The target is a pyocin activator PrtN family protein from Paraburkholderia.

Target sequence: MQTLLILMAQFGPRVAIPAEEVRRAYFPHLDWGLFLSRIQQGTIRLPIVRADKSRGTSRFISMADLALYLDTQMETGRNDYQQMLTAAEKRDARKPTLSNHTLPGLTP

Starting binder sequence: SPMSPVEEAARAEHIAQIESLRKRSGKSISELKKLSVDELMALAEKHNLDMGDAEEVEEIMEILRQ

Predicted complex (target, then binder):
Amino acid sequence: MQTLLILMAQFGPRVAIPAEEVRRAYFPHLDWGLFLSRIQQGTIRLPIVRADKSRGTSRFISMADLALYLDTQMETGRNDYQQMLTAAEKRDARKPTLSNHTLPGLTP
Amino acid sequence: SPMSPVEEAARAEHIAQIESLRKRSGKSISELKKLSVDELMALAEKHNLDMGDAEEVEEIMEILRQ
Repeated sequence: MQTLLILMAQFGPRVAIPAEEVRRAYFPHLDWGLFLSRIQQGTIRLPIVRADKSRGTSRFISMADLALYLDTQMETGRNDYQQMLTAAEKRDARKPTLSNHTLPGLTP
Repeated sequence: SPMSPVEEAARAEHIAQIESLRKRSGKSISELKKLSVDELMALAEKHNLDMGDAEEVEEIMEILRQ
């Protein structure tokens, strides 16, 4: 997938990325606490992995899961944008013909 | 000596945890430096921040006091 290749170029060839690196790159509007909370609540559907629960372990995110998440978000965005365009086209097609002076070719 | 990639990741996460605690608590780095491990753990719990166990909080305190 193109997304996975781009992520490997961005982060280097890794199986997993430190979660803070992902936050800085894709969720800079969220502080760490909020970012982690939204993942844990399922609002951001991006699984977190801990390598070991012993002292000093950090949280990681799978490169493959990040690629899937981003592809999903981009697909949703494209669908929403297309729905917006379709709704706009239907509104334009429904525009009433203005008075007898309006030519049919003046509307989209 | 230079840190390993694993140590760098852990340090970056601890710095991010400190920043979240500053934001949520309104306390400065100077104020946070003065807390004991137990006080920092209580403050983090009050603000719903998972900073781990006492050993992990000791690492966070080391960063604060640098």

Nothing here was tested at the bench: all structures and effects on binding are a model's predictions.

The first mutant changes Arg24 to His in the binder's first helix, where the arginine rests against target Gly33. Predicted affinity is higher, and this mutant becomes the parent. His24 hydrogen-bonds to target Asp31 and lies against Leu34, although binder Ser20 loses its bond to the backbone of target Trp32. The compact ring probably suits a spot with both polar and greasy neighbours.

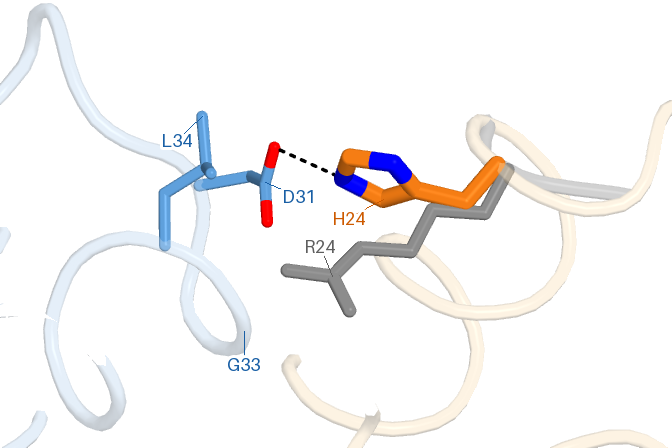
Arg24 to His near target Asp31, Gly33 and Leu34, with the old side chain gray, the new one orange and target residues blue. Throughout, dashed lines are the polar contacts of just the one model drawn; the description keeps to bonds found in a majority of the models.

Next door, Lys23 to Glu replaces a side chain that only grazes target Asp31. The mutant scores far below the parent, and the model cannot place it with confidence. A likely cause is repulsion between the new negative charge and Asp31.

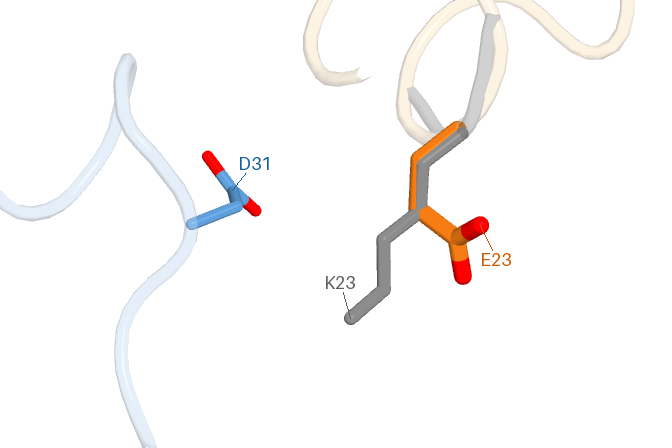
Lys23 to Glu beside target Asp31.

Ala10 to Ser, Ala16 to Ile and Met51 to Glu come together. Ala10 touches target Gly56, Ala16 sits against target Glu20 and Trp32, and Met51, in a loop, has no lasting contact. Predicted affinity is much lower, with no reliable binding arrangement. This mutant alone cannot tell us which mutation is responsible.

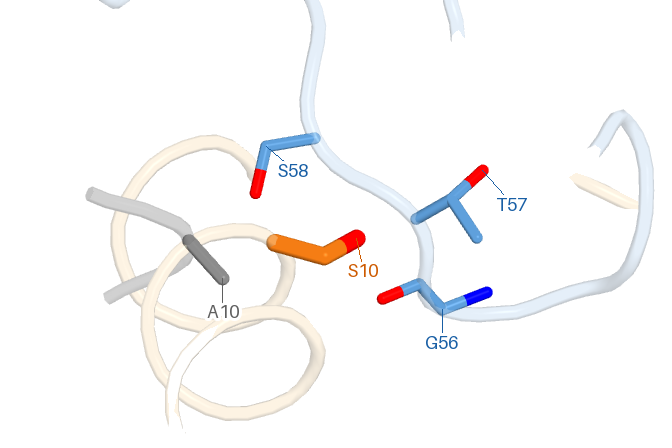
Ala10 to Ser near target Gly56, Thr57 and Ser58.

Ala16 to Ile is then tried by itself, replacing the methyl group that meets target Glu20 and Trp32. The modelled interface deteriorates sharply, leaving no trustworthy complex. A branched side chain probably does not fit where the helix runs so close to the target, which would be enough to explain the previous result too.

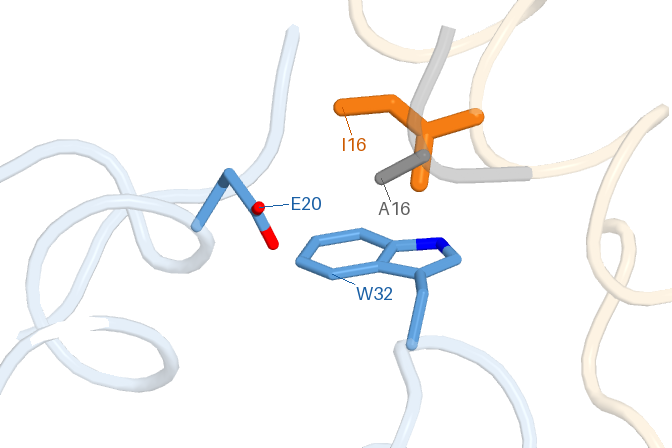
Ala16 to Ile against target Glu20 and Trp32.

Another mutant pairs Ala16 to Ile, at that same contact, with Asn48 to Gly, at a loop residue with no stable hold on the target. It scores far below the parent and has no dependable placement. Any flexibility the glycine adds does not appear to make up for the isoleucine.

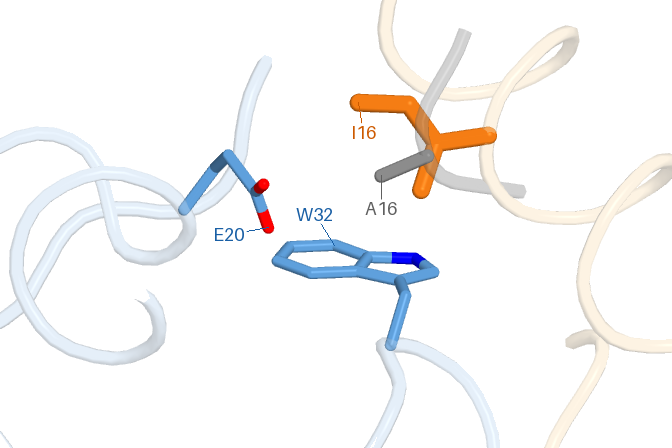
Ala16 to Ile, from the pairing with Gly48, beside target Glu20 and Trp32.

What about Asn48 to Gly alone, removing only that unengaged side chain? Predicted affinity is lower. The binder shifts: the backbone at positions 48 and 50 hydrogen-bonds to target Ser37, Leu49 reaches target Leu34, and Ala10 meets target Thr57. Meanwhile binder Ala9, Ala16 and Ser20 lose their packing against target Pro18, Glu20 and Asp31, respectively. The exchange seems not to pay in this parent.

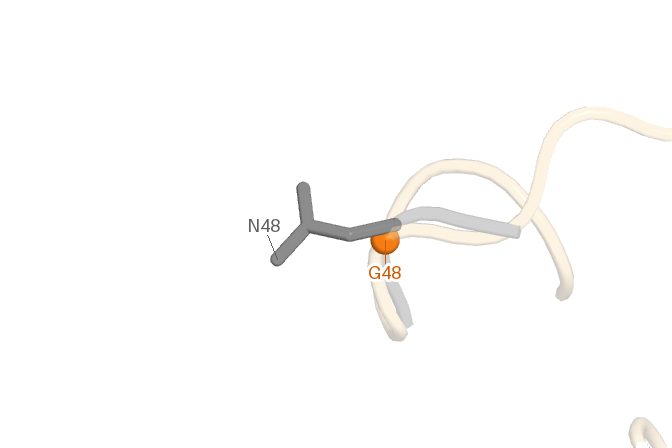
Asn48 to Gly, with the old binder overlaid on the new pose and no target residue close enough to draw.

Ala16 to Ile next appears with Gly52 to Leu. The alanine is the one facing target Glu20 and Trp32, while the loop glycine makes no regular contact. The modelled interface deteriorates badly, and the binder's position becomes uncertain. Since Ile16 does this unaided, we learn little about Leu52.

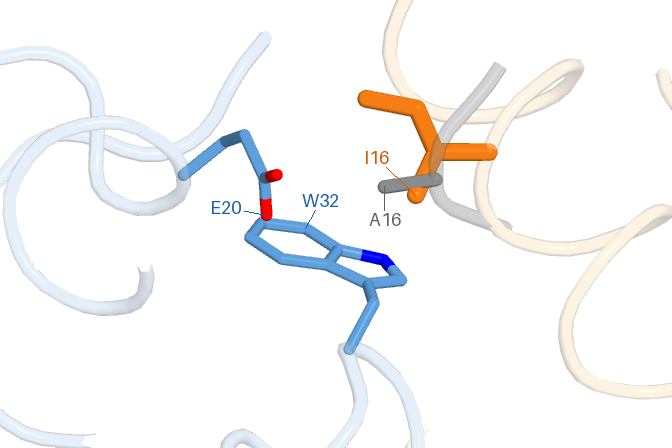
Ala16 to Ile, from the pairing with Leu52, beside target Glu20 and Trp32.

Lys23 to Arg and Asp50 to Arg are made together. Lys23 brushes target Asp31, while Asp50 hydrogen-bonds to target Gln40 and forms a salt bridge with target Arg59. The mutant scores below the parent. Arg23 forms a salt bridge with Asp31, and the binder's new Arg50 lies along target Ser37, Gln40 and Gln41, bonding to Ser37 through its backbone. However, position 50 gives up its bridge, binder Glu13 stops packing against Arg59, and Ala9 and Ala16 lose contacts. These losses may outweigh the gains, though neither mutation is isolated.

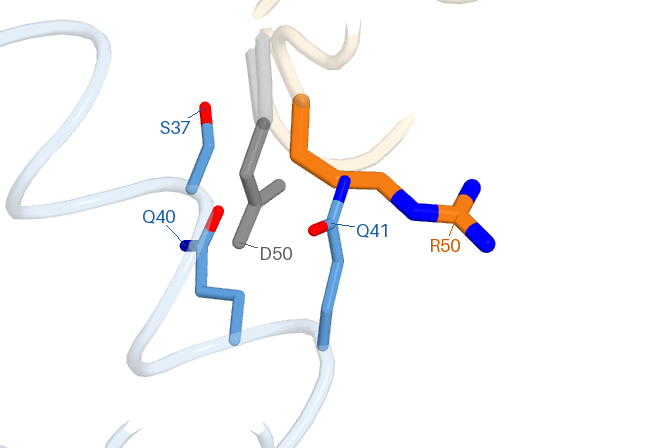
Asp50 to Arg near target Ser37, Gln40 and Gln41, with the old binder overlaid on the new pose.

Glu13 to Gln alters a first-helix residue that nestles against target Trp32, Ser58 and Arg59, with a hydrogen bond to Arg59's backbone and a salt bridge to its side chain. Predicted affinity is far lower, and no convincing complex emerges. Glutamine has nearly the same shape as glutamate, so the missing charge is the likely cause.

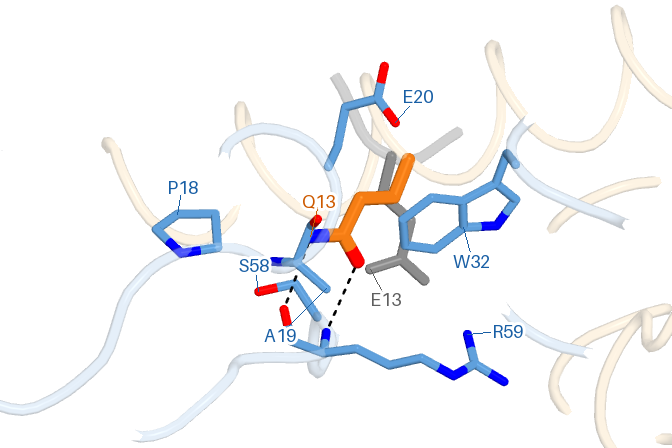
Glu13 to Gln among target residues including Trp32, Ser58 and Arg59.

The next mutant combines Glu13 to Ile, Leu49 to Met and Glu56 to Val. Glu13 holds target Arg59, Leu49 touches target Gly33, and Glu56, in the fourth helix, pairs with target Arg50. It scores far below the parent, without a settled position on the target. Removing the acidic partners of these arginines is a plausible reason, but the blame cannot be divided.

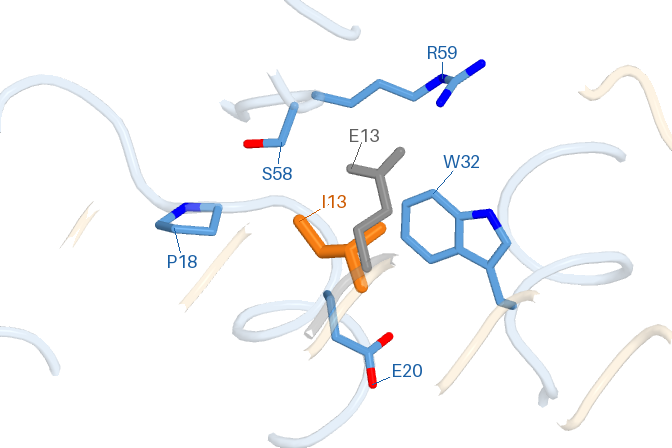
Glu13 to Ile near target Trp32, Ser58 and Arg59, with the mutant overlaid on the parent's pose.

Ala12 to Leu enlarges a first-helix residue that only just reaches the target's Glu20 and Arg24. The modelled interface deteriorates severely, and the binder cannot be placed reliably. Leucine may be a poor match for these charged neighbours.

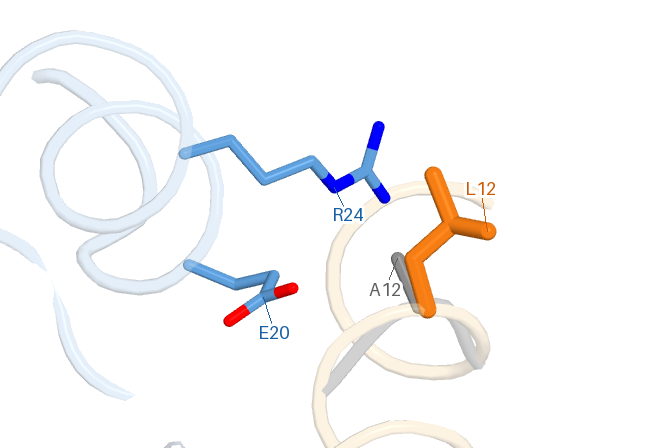
Ala12 to Leu near target Glu20 and Arg24, with the mutant overlaid on the parent's pose.

Ala12 to Ser puts a small polar group at the same glancing contact. Predicted affinity is again much lower. Ser12 keeps no consistent contact, and the helix trades its packing on target Pro18, Glu20 and Asp31 for contacts with Thr57, Trp32 and Leu36. Bulk cannot account for both results. Perhaps alanine's combination of small size and helix preference matters, but the contacts do not settle it.

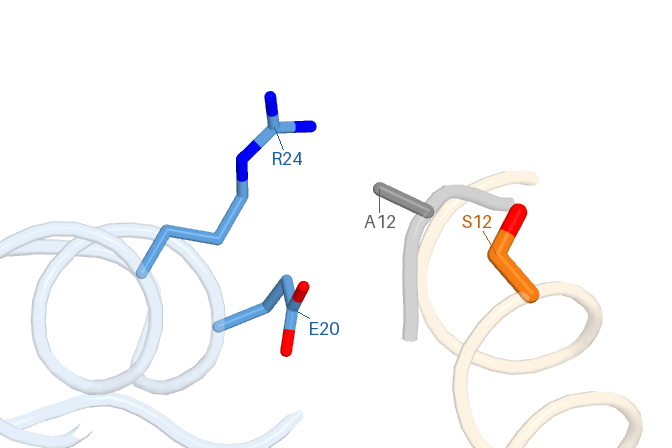
Ala12 to Ser near target Glu20 and Arg24.

Glu13 to Ile now joins Lys23 to Asp and Glu59 to Leu. The original residues respectively bridge to target Arg59, skim target Asp31 and lean on target Arg55. The mutant scores far below the parent, and its placement is unclear. Losing the charge at 13 and putting an acid at 23 each echo an earlier setback, so Leu59 cannot be judged.

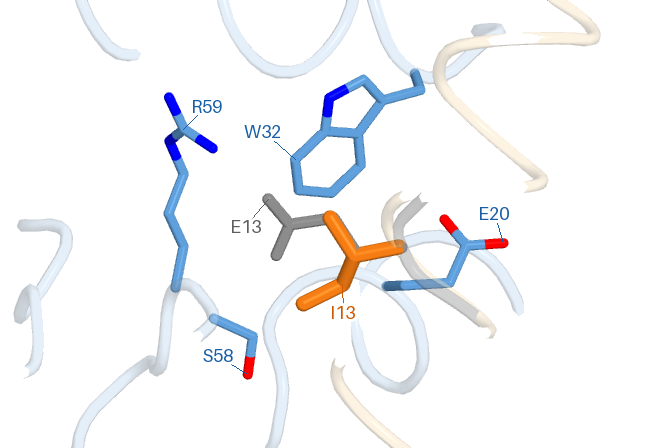
Glu13 to Ile near target Glu20, Trp32, Ser58 and Arg59, with the mutant overlaid on the parent's pose.

Val6 to Glu, Gln17 to Met and Asn48 to Gly come next. Neither Val6 nor Asn48 has a persistent contact, and Gln17 lies against target Trp32. The modelled interface improves, and all three mutations pass into the new parent. Glu6 rests on target Thr57 and hydrogen-bonds to Ser58's backbone and side chain. Met17 covers Trp32 and Gly33, a sensible setting for a flexible hydrophobic residue. Gly48's backbone bonds to target Ser37, and Lys23 forms a salt bridge with target Asp31. Gly48 alone lowered predicted affinity and shed the same first-helix contacts that are lost here, so the gain probably needs Glu6, Met17 or both.

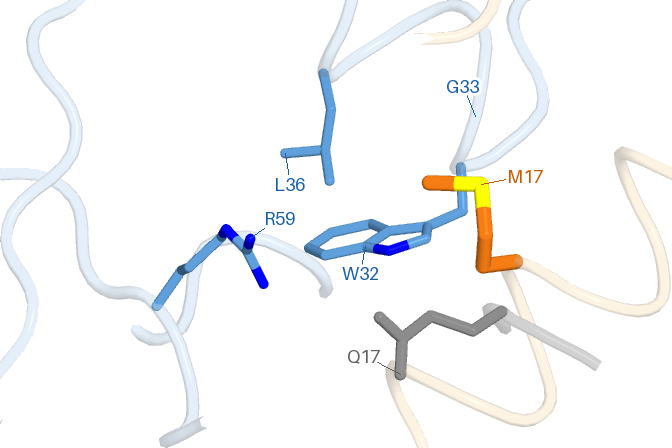
Gln17 to Met near target Trp32, Gly33, Leu36 and Arg59.

Glu6 to Ala and Met17 to Gln change the residues that meet target Thr57 and Ser58, and target Trp32 and Gly33. Predicted affinity is far lower than the new parent's. Ala6 merely grazes target Gly56, Gln17 touches Trp32 and Leu36, and binder Glu59 loses a salt bridge to target Arg55. This supports the value of Glu6 and Met17 as a pair without separating them.

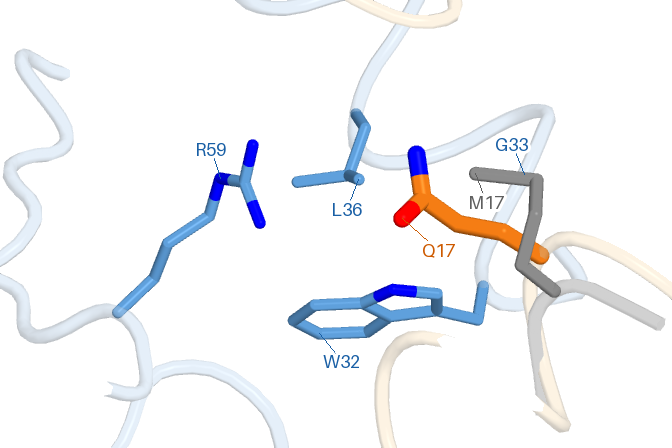
Met17 to Gln near target Trp32, Gly33, Leu36 and Arg59.

Ala10 to Ser is tried with Asp50 to Gly. In this parent, Ala10 touches target Gly56 and Thr57, while Asp50 sits against target Ser37 and Gln40, its backbone bonded to Ser37. The mutant scores above the parent and replaces it. Ser10 keeps alanine's contacts and adds a hydrogen bond to Thr57's backbone. Gly50 bonds backbone to backbone with target Gly33, perhaps because the loop can approach more closely without a side chain. Ala9 and Ser20 also regain their packing on target Pro18 and Asp31. Either mutation, or both, could supply the gain.

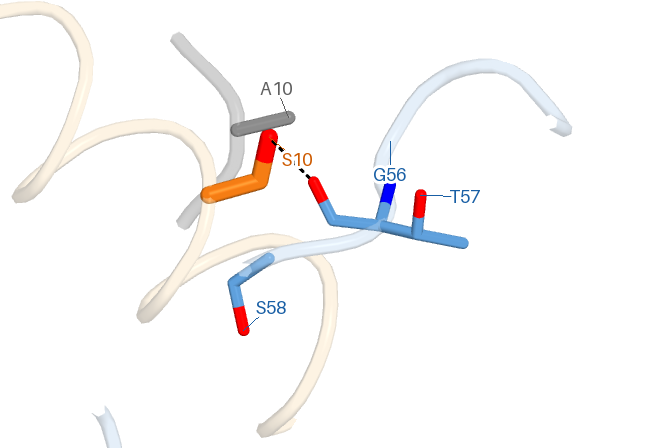
Ala10 to Ser beside target Gly56, Thr57 and Ser58.

His24 to Asp replaces the ring that hydrogen-bonds to target Asp31 and touches Leu34. The modelled interface deteriorates steeply, with no credible complex. As at position 23, an acid is probably repelled by Asp31, and it offers little to the leucine.

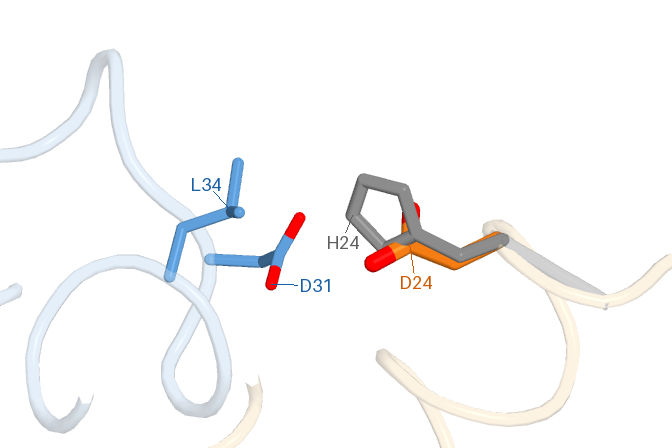
His24 to Asp near target Asp31 and Leu34, with the mutant overlaid on the parent's pose.

Another mutant makes Glu6 to Val, Gly50 to Asp and Leu64 to Ile. Glu6 engages target Thr57 and the Ser58 backbone, Gly50 bonds to target Gly33, and Leu64 has no sustained contact. Predicted affinity is much lower. Val6 only skims target Gly56 and Ser58, Asp50 scarcely reaches target Leu36 and Gln40, and Ile64 stays unengaged. Packing by Ala9, Ser10 and Ser20 also loosens. The missing hydrogen bonds at 6 and 50 are the likeliest explanation.

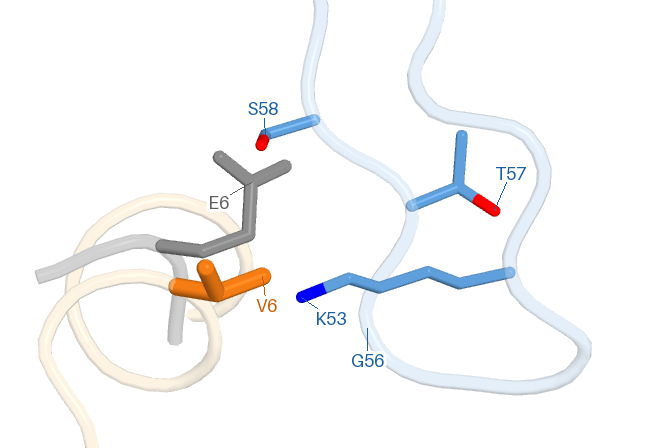
Glu6 to Val near target Lys53, Gly56, Thr57 and Ser58.

Glu45 to Lys reverses a charge in the third helix, at a residue with no regular target contact. The mutant scores about level with the parent, which is kept. Lys45 makes no lasting contact either. Glu6 loses its hold on target Thr57 and the Ser58 backbone at no clear cost, a caution against relying on any single modelled contact.

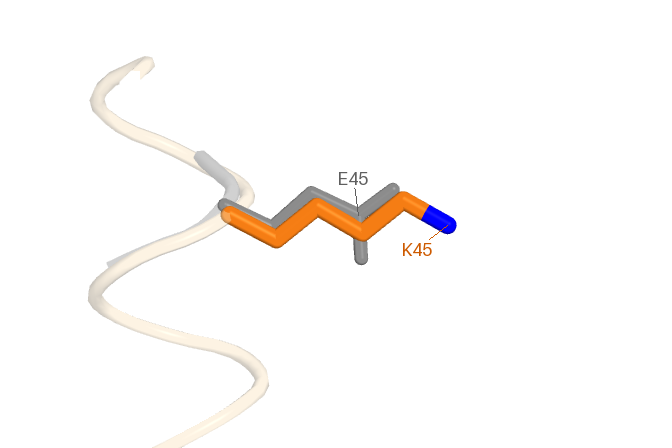
Glu45 to Lys, with no target residue close enough to draw.

The best design carries Val6 to Glu, Ala10 to Ser, Gln17 to Met, Arg24 to His, Asn48 to Gly and Asp50 to Gly. Its predicted affinity is far higher than the starting binder's, and its interface is modelled with confidence.

Final binder sequence: SPMSPEEEASRAEHIAMIESLRKHSGKSISELKKLSVDELMALAEKHGLGMGDAEEVEEIMEILRQ

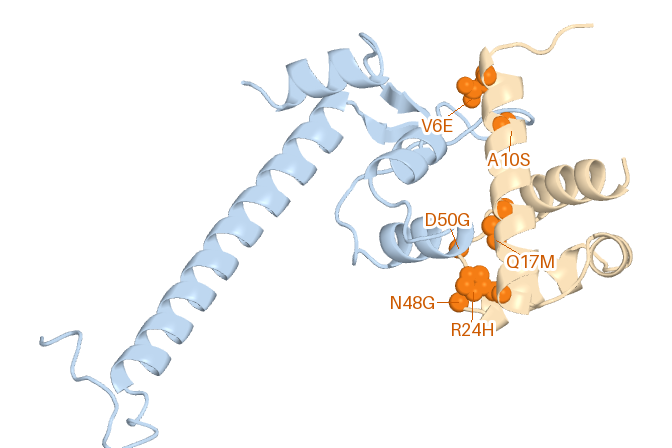
The final complex, with the target pale blue, the binder pale orange and side chains that differ from the start as orange spheres.

The predictions favor a binder whose first helix carries most of the interface. That helix needs a negatively charged Glu13 against target Arg59, and alanines at 12 and 16, near target Glu20. Beside target Asp31, Lys23 supplies a positive charge and His24 a hydrogen-bonding ring that also reaches Leu34, with Ser20 bonding nearby. Polar Glu6 and Ser10 along target Thr57 and Ser58, hydrophobic Met17 over target Trp32, and loop glycines at 48 and 50 that bond through their backbones are all favored, though only in combinations. In the fourth helix, Glu56, Glu59 and Glu62 face target Arg50, Arg55 and Arg59, but their individual worth is untested.

The changes the predictions warn against are an acid at 23 or 24, an uncharged residue at 13, a bulky branched side chain at 16, leucine or serine at 12, and Gly48 without its accompanying mutations.